# Mutating a minibinder against a PadR family regulator

The target was a PadR family transcriptional regulator from Bradyrhizobium.

Target sequence: MTDSANQIQLKKGALELCVLALLARRESYAYEIASTLAAGVGMSEGTIYPLMRRMQDDGLVDTRLAESSSGPPRKYYRLTPAGRSAFAAQKREWRSFTDAVDQLLGDR

Starting binder sequence: MSNLSPRERRRMRREMRRLLRRLLRREGLSFADVRASARSKDPEARDLYEVLREDVKDEYERLYGEISDEDAAEIFAEVLR

Predicted structure:
Amino acid sequence: MTDSANQIQLKKGALELCVLALLARRESYAYEIASTLAAGVGMSEGTIYPLMRRMQDDGLVDTRLAESSSGPPRKYYRLTPAGRSAFAAQKREWRSFTDAVDQLLGDR
Amino acid sequence: MSNLSPRERRRMRREMRRLLRRLLRREGLSFADVRASARSKDPEARDLYEVLREDVKDEYERLYGEISDEDAAEIFAEVLR
């Protein structure tokens, strides 16, 4: 199925959870996150920057600048306490939701 | 393709420059930092530019209404020149 309006909405919900999961493991910068998601779930790299802006506005992540040995500084993102709480909750909700959907689809 | 008049473009450029200057002061960054990022051939180094462009576009839209990605990118590039 190509990127319909419904497909875009489904990916949007999963994308935030994926970012939370990556940052729960370690802090990272937006390009690295986008590269990981592109390789893993096939999401467009252009969607990462608005998403990170929104997550920062929602208080789920904060940032720090890091020096670079060979170029401009990088903005690293990390989870706030609210972000860690959101990850735990969204992970449980996703697991519950996908189990329910799978049952209805007849996959298990 | 842009539908902005020359007057609208000048206004957008002026306001985006003001927003960027305020953001850079708050973050302890310079225009030179952003220019270096924007001009880099390394995608990792361009990360700073992309983040700041999104920050400025978002703030501009909150104040003045939605603008196209194309117009925002074009005008932001002009601001950095």

All structures and binding outcomes here were computed, and none was measured in an experiment.

## 1. Binder positions 44 and 55

Isoleucine in place of Glu44, with phenylalanine in place of Asp55, was predicted to destabilize the complex severely. In the binder's third helix, Glu44 had hydrogen-bonded to target Tyr29 and paired with target Arg74, while Asp55 had formed salt bridges with target Arg53 and Lys75. The mutant could not be placed reliably, plausibly because hydrophobic side chains cannot replace those charge pairs. The starting design remained the current lead.

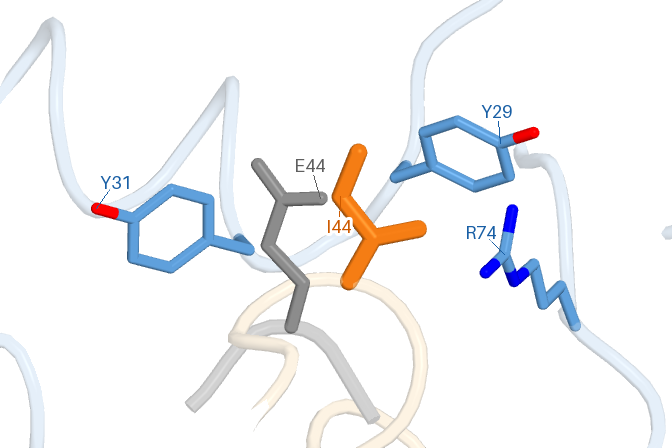
Isoleucine (orange) in place of binder Glu44 (gray), with target Tyr29, Tyr31 and Arg74 in blue. These views use one predicted model apiece and draw its polar contacts as dashes; the description keeps to bonds found in a majority of the models.

## 2. Binder position 48

Proline in place of Leu48 made a far poorer predicted binder, with no dependable binding mode. Leu48 had only grazed target Pro72 and Pro73, so lost contacts explained little. Proline lacks the backbone hydrogen that a helix needs for bonding, and it probably distorted the third helix.

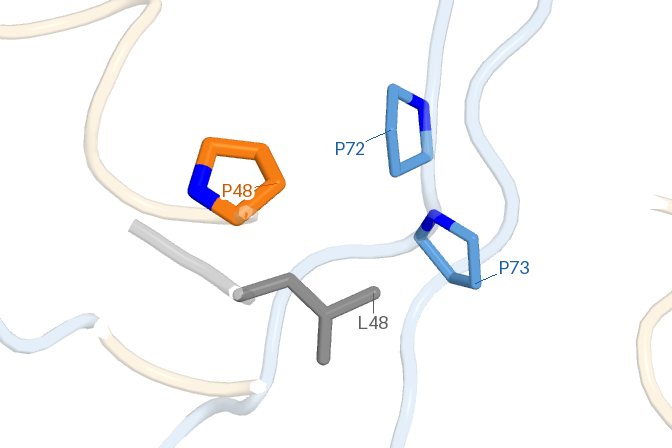
Proline in place of binder Leu48, near target Pro72 and Pro73.

## 3. Binder positions 36 and 45

Arginine in place of Ala36, with glutamate in place of Ala45, came out ahead in the prediction and became the current lead. Ala36, in the second helix, had brushed target Pro72, and arginine extended that light contact to Gly71 and Pro73 in the same target loop. Position 45 rested against target Pro72 before and after. These small changes did not reveal which mutation helped, or why.

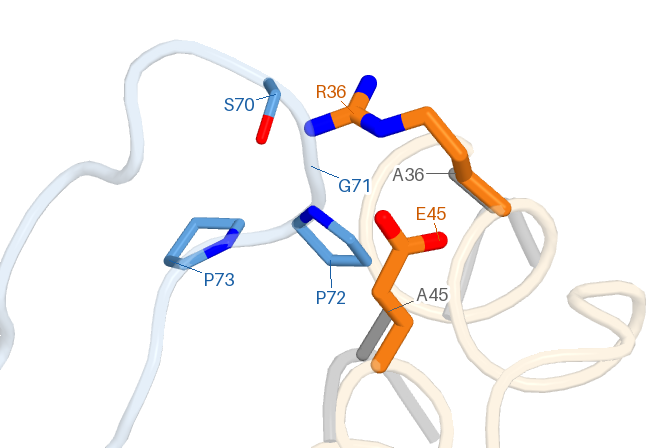
Arginine in place of binder Ala36 and glutamate in place of Ala45, beside target Ser70 through Pro73.

## 4. Binder position 37

Tryptophan in place of Ser37 brought a large predicted loss and left the binder's placement uncertain. This small second-helix residue had sat directly against target Pro72, where there was probably no room for an indole ring.

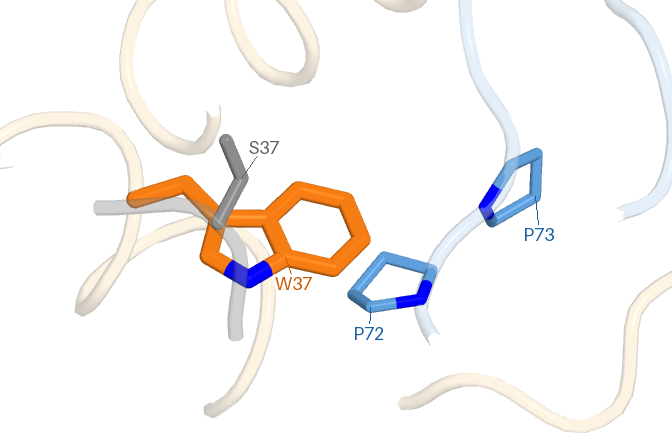
Tryptophan in place of binder Ser37, with target Pro72 and Pro73.

## 5. Binder positions 45 and 47

With aspartate in place of Glu45 and glutamate in place of Asp47, the predicted effect was strongly negative, and no credible complex emerged. Binder Glu45 had lain against target Pro72, while Asp47 had hydrogen-bonded to target Tyr49 and the backbone of target Tyr31. Both mutations preserved charge, suggesting that side-chain length mattered at one or both sites.

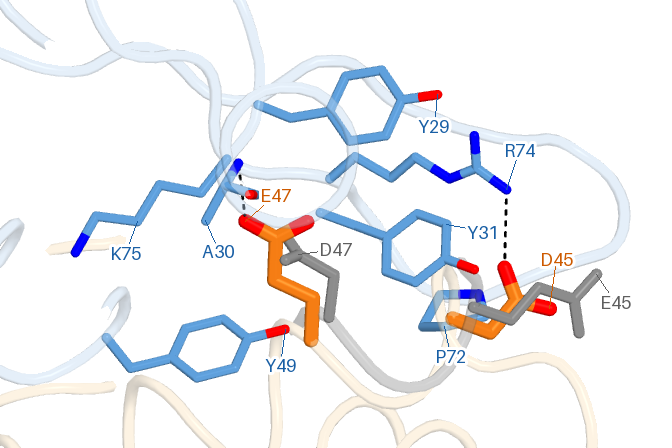
Aspartate in place of binder Glu45 and glutamate in place of Asp47, with target Tyr31, Tyr49 and Pro72.

## 6. Binder position 55

Valine in place of Asp55 fell far behind the current lead in the prediction, with no trustworthy arrangement on the target. Aspartate had paired with both Arg53 and Lys75 of the target. Valine probably left these positive charges without a partner, and its branched side chain is also a modest helix former.

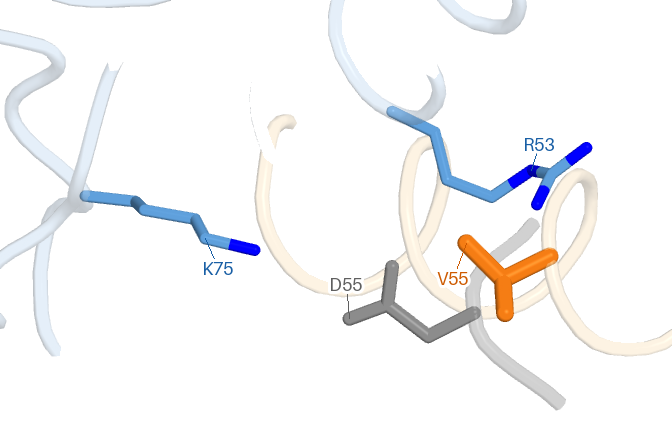
Valine in place of binder Asp55, with target Arg53 and Lys75.

## 7. Binder position 44

Tryptophan in place of Glu44 gave a poorer predicted binder. The ring still lay against target Tyr29 and Arg74, but the hydrogen bond to the former, the salt bridge to the latter and the contact with target Tyr31 disappeared. Bulk apparently could not replace those interactions, even with a new contact between binder Asp47 and target Tyr29.

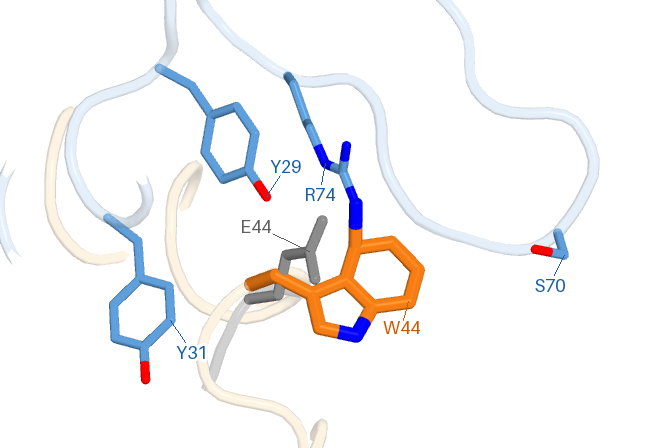
Tryptophan in place of binder Glu44, with target Tyr29, Tyr31 and Arg74.

## 8. Binder positions 43 and 47

Phenylalanine in place of Pro43, with glutamate in place of Asp47, was predicted to destabilize the complex greatly. Both original residues had touched target Tyr31, and the mutant had no well-defined position. Glutamate at 47 was shared with mutant 5, so its extra methylene may have spoiled the hydrogen bonds, though it was never tested alone.

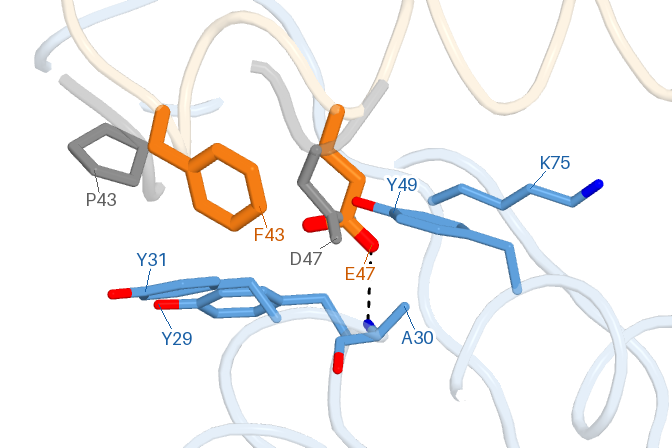
Phenylalanine in place of binder Pro43 and glutamate in place of Asp47, with target Tyr29, Tyr31 and Tyr49.

## 9. Binder positions 44 and 47

Valine in place of Glu44 and tryptophan in place of Asp47 together produced a heavy predicted loss, without a reliable model of the complex. The two acids had supplied hydrogen bonds to target Tyr29, Tyr31 and Tyr49. Losing those bonds, or crowding the site with tryptophan, could have been responsible.

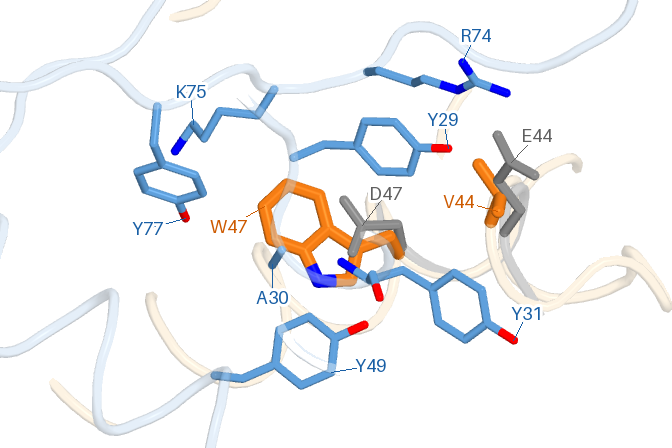
Valine in place of binder Glu44 and tryptophan in place of Asp47, laid onto the earlier design's pose, with target Tyr29, Tyr31, Tyr49 and Arg74.

## 10. Binder positions 31 and 50

Leucine in place of Phe31, with tyrosine in place of Glu50, was predicted to stabilize the complex, and both joined the current lead. Binder position 31 made no lasting target contact in either form. Position 50 met target Tyr49 before and after, while binder Glu44 lost its packing against target Arg74. An aromatic neighbour may have suited target Tyr49 better, but an indirect effect of Leu31 could not be excluded.

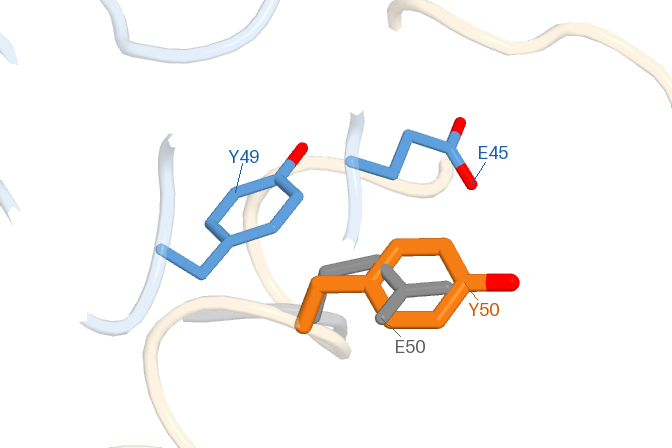
Tyrosine in place of binder Glu50, with the target's Glu45 and Tyr49.

## 11. Binder position 62

Isoleucine in place of Arg62 left predicted binding about the same and was not kept. The salt bridge from the third helix to target Asp57 vanished, and isoleucine found no steady partner, while binder Glu44 again packed against target Arg74. That bridge therefore seemed dispensable.

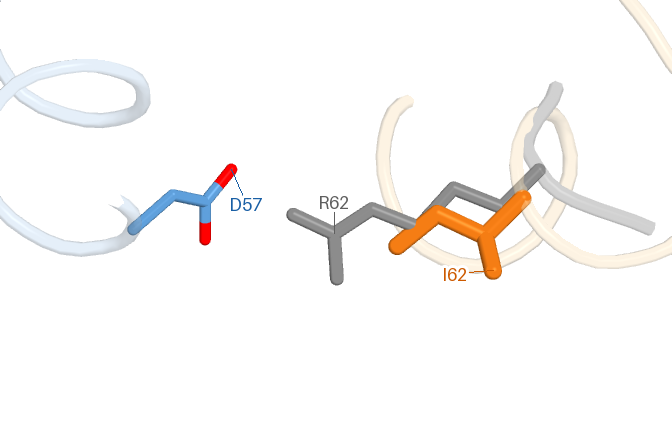
Isoleucine in place of binder Arg62, with target Asp57.

## 12. Binder position 58

Serine in place of Asp58 yielded a predicted gain and entered the current lead. Aspartate had formed a salt bridge with target Arg53 but had also sat near the like charge of target Asp57. Neutral serine still touched target Arg53, so relief from repulsion probably outweighed the lost bridge.

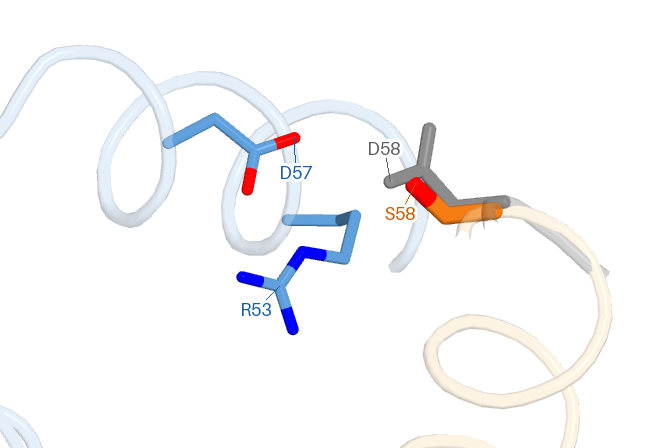
Serine in place of binder Asp58, with target Arg53 and Asp57.

## 13. Binder positions 27 and 36

Aspartate in place of Glu27, with alanine in place of Arg36, came out behind in the prediction. Glu27, in the first helix, had skimmed target Leu65 and Lys75, whereas aspartate reached only the leucine. Arg36 rested on target Pro72 in the current lead, and alanine gave up that contact. Either shortening could have mattered, despite a new salt bridge between binder Glu59 and target Arg53.

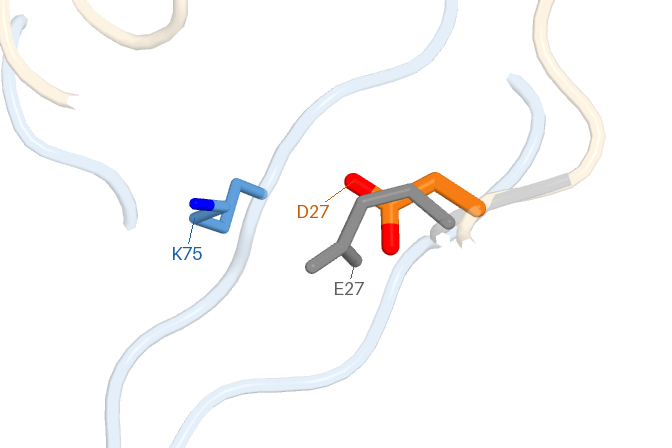
Aspartate in place of binder Glu27, with target Lys75.

## 14. Binder positions 45 and 58

With phenylalanine in place of Glu45 and glutamine in place of Ser58, the predicted effect was roughly neutral, so the current lead stood. Phenylalanine spread beyond target Pro72 to target Ser68, Ser70, Gly71 and Arg74, and glutamine stayed against target Arg53. Losses elsewhere may have offset the broader contact: binder Glu44 stopped packing against target Tyr31 and Arg74, and binder Arg62 lost its salt bridge.

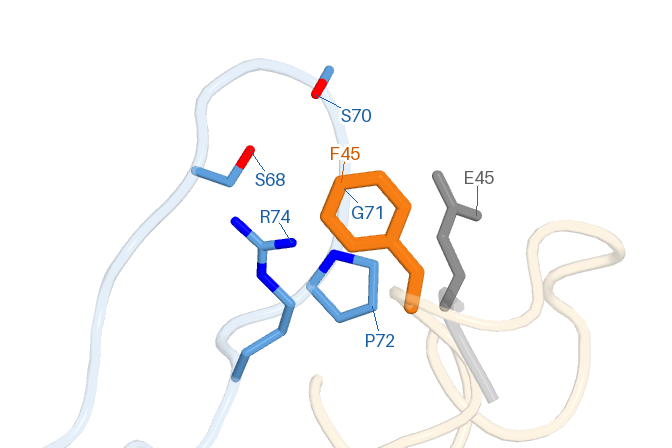
Phenylalanine in place of binder Glu45, with target Ser68, Ser70, Gly71, Pro72 and Arg74.

## 15. Binder positions 51 and 62

Asparagine in place of Val51, with serine in place of Arg62, made a poorer predicted binder. Asparagine kept valine's contacts with target Tyr49 and Lys75 and added a hydrogen bond to target Tyr77, while serine lost the bridge to target Asp57. Since mutant 11 had tolerated that loss, the likelier cost was burying a polar amide at 51, although neither mutation was isolated.

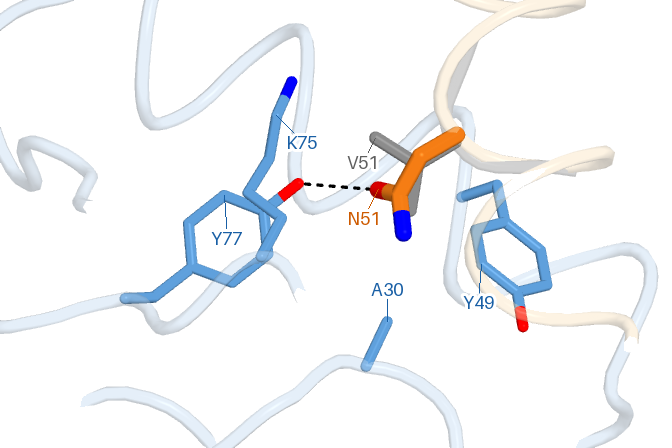
Asparagine in place of binder Val51, with target Tyr49, Lys75 and Tyr77.

## 16. Binder positions 51 and 55

Leucine in place of Val51 and proline in place of Asp55 led to a predicted loss. Leucine kept valine's target neighbours, but proline dropped the salt bridges to target Arg53 and Lys75 and may have bent the helix, since binder Ser58 and Arg62 also lost contacts. Binder Glu27 now paired with target Lys75, and binder Asp47 hydrogen-bonded to the backbone of target Ala30, perhaps explaining why the setback was milder than in mutant 6.

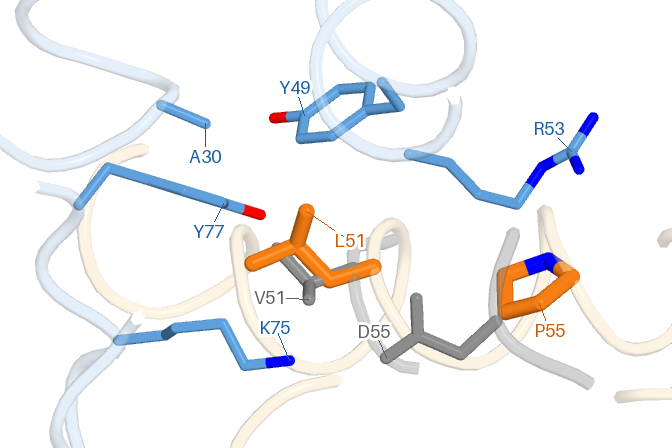
Leucine in place of binder Val51 and proline in place of Asp55, with target Tyr49, Arg53 and Lys75.

## 17. Binder position 36

Leucine in place of Arg36 came out about level in the prediction and was not adopted. It kept the contact with target Pro72 and added target Gly71, suggesting that a positive charge was unnecessary here. Elsewhere, binder Leu48 settled against target Pro73, while binder Glu44 lost its packing against target Arg74 and binder Arg62 lost its bridge.

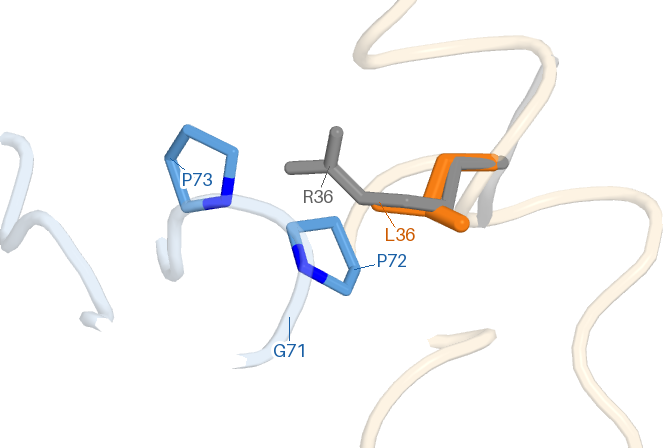
Leucine in place of binder Arg36, with target Gly71, Pro72 and Pro73.

## The final design

Mutant 12 was the best overall, a far better predicted binder than the start, with a confidently modelled interface. It carried leucine in place of Phe31, arginine in place of Ala36, glutamate in place of Ala45, tyrosine in place of Glu50 and serine in place of Asp58.

Final binder sequence: MSNLSPRERRRMRREMRRLLRRLLRREGLSLADVRRSARSKDPEERDLYYVLREDVKSEYERLYGEISDEDAAEIFAEVLR

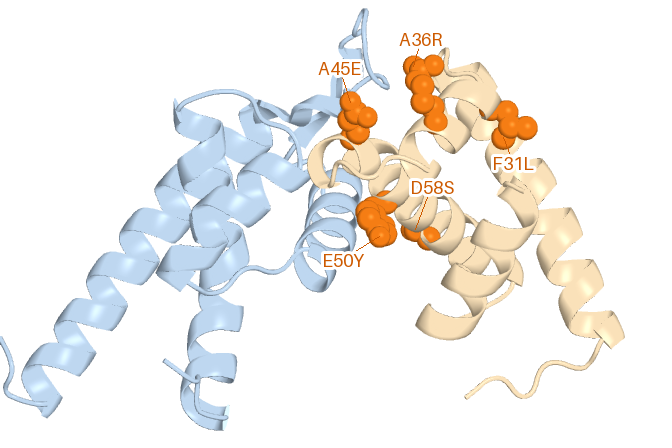
The whole final complex, with the target pale blue, the binder pale orange and side chains that differ from the start as orange spheres.

## What this target wants from a binder

The predictions favored a third helix bearing well-placed acids: Glu44 for target Tyr29 and Arg74, Asp55 for target Arg53 and Lys75, and Asp47 for target Tyr49 and the Tyr31 backbone, although the evidence for Asp47 came only from paired mutations. At binder position 58, near target Asp57, they preferred a neutral side chain to aspartate, while the salt bridge from binder Arg62 appeared optional.

More tentatively, they favored an aromatic residue at binder position 50 and a nonpolar one at 51, both against target Tyr49. Facing target Pro72, arginine and leucine served about equally at binder position 36, and small serine fared far better than tryptophan at 37. The predictions argued against bulk at 37, proline within the third helix, and trading the acids at 44, 47 or 55 for hydrophobic side chains.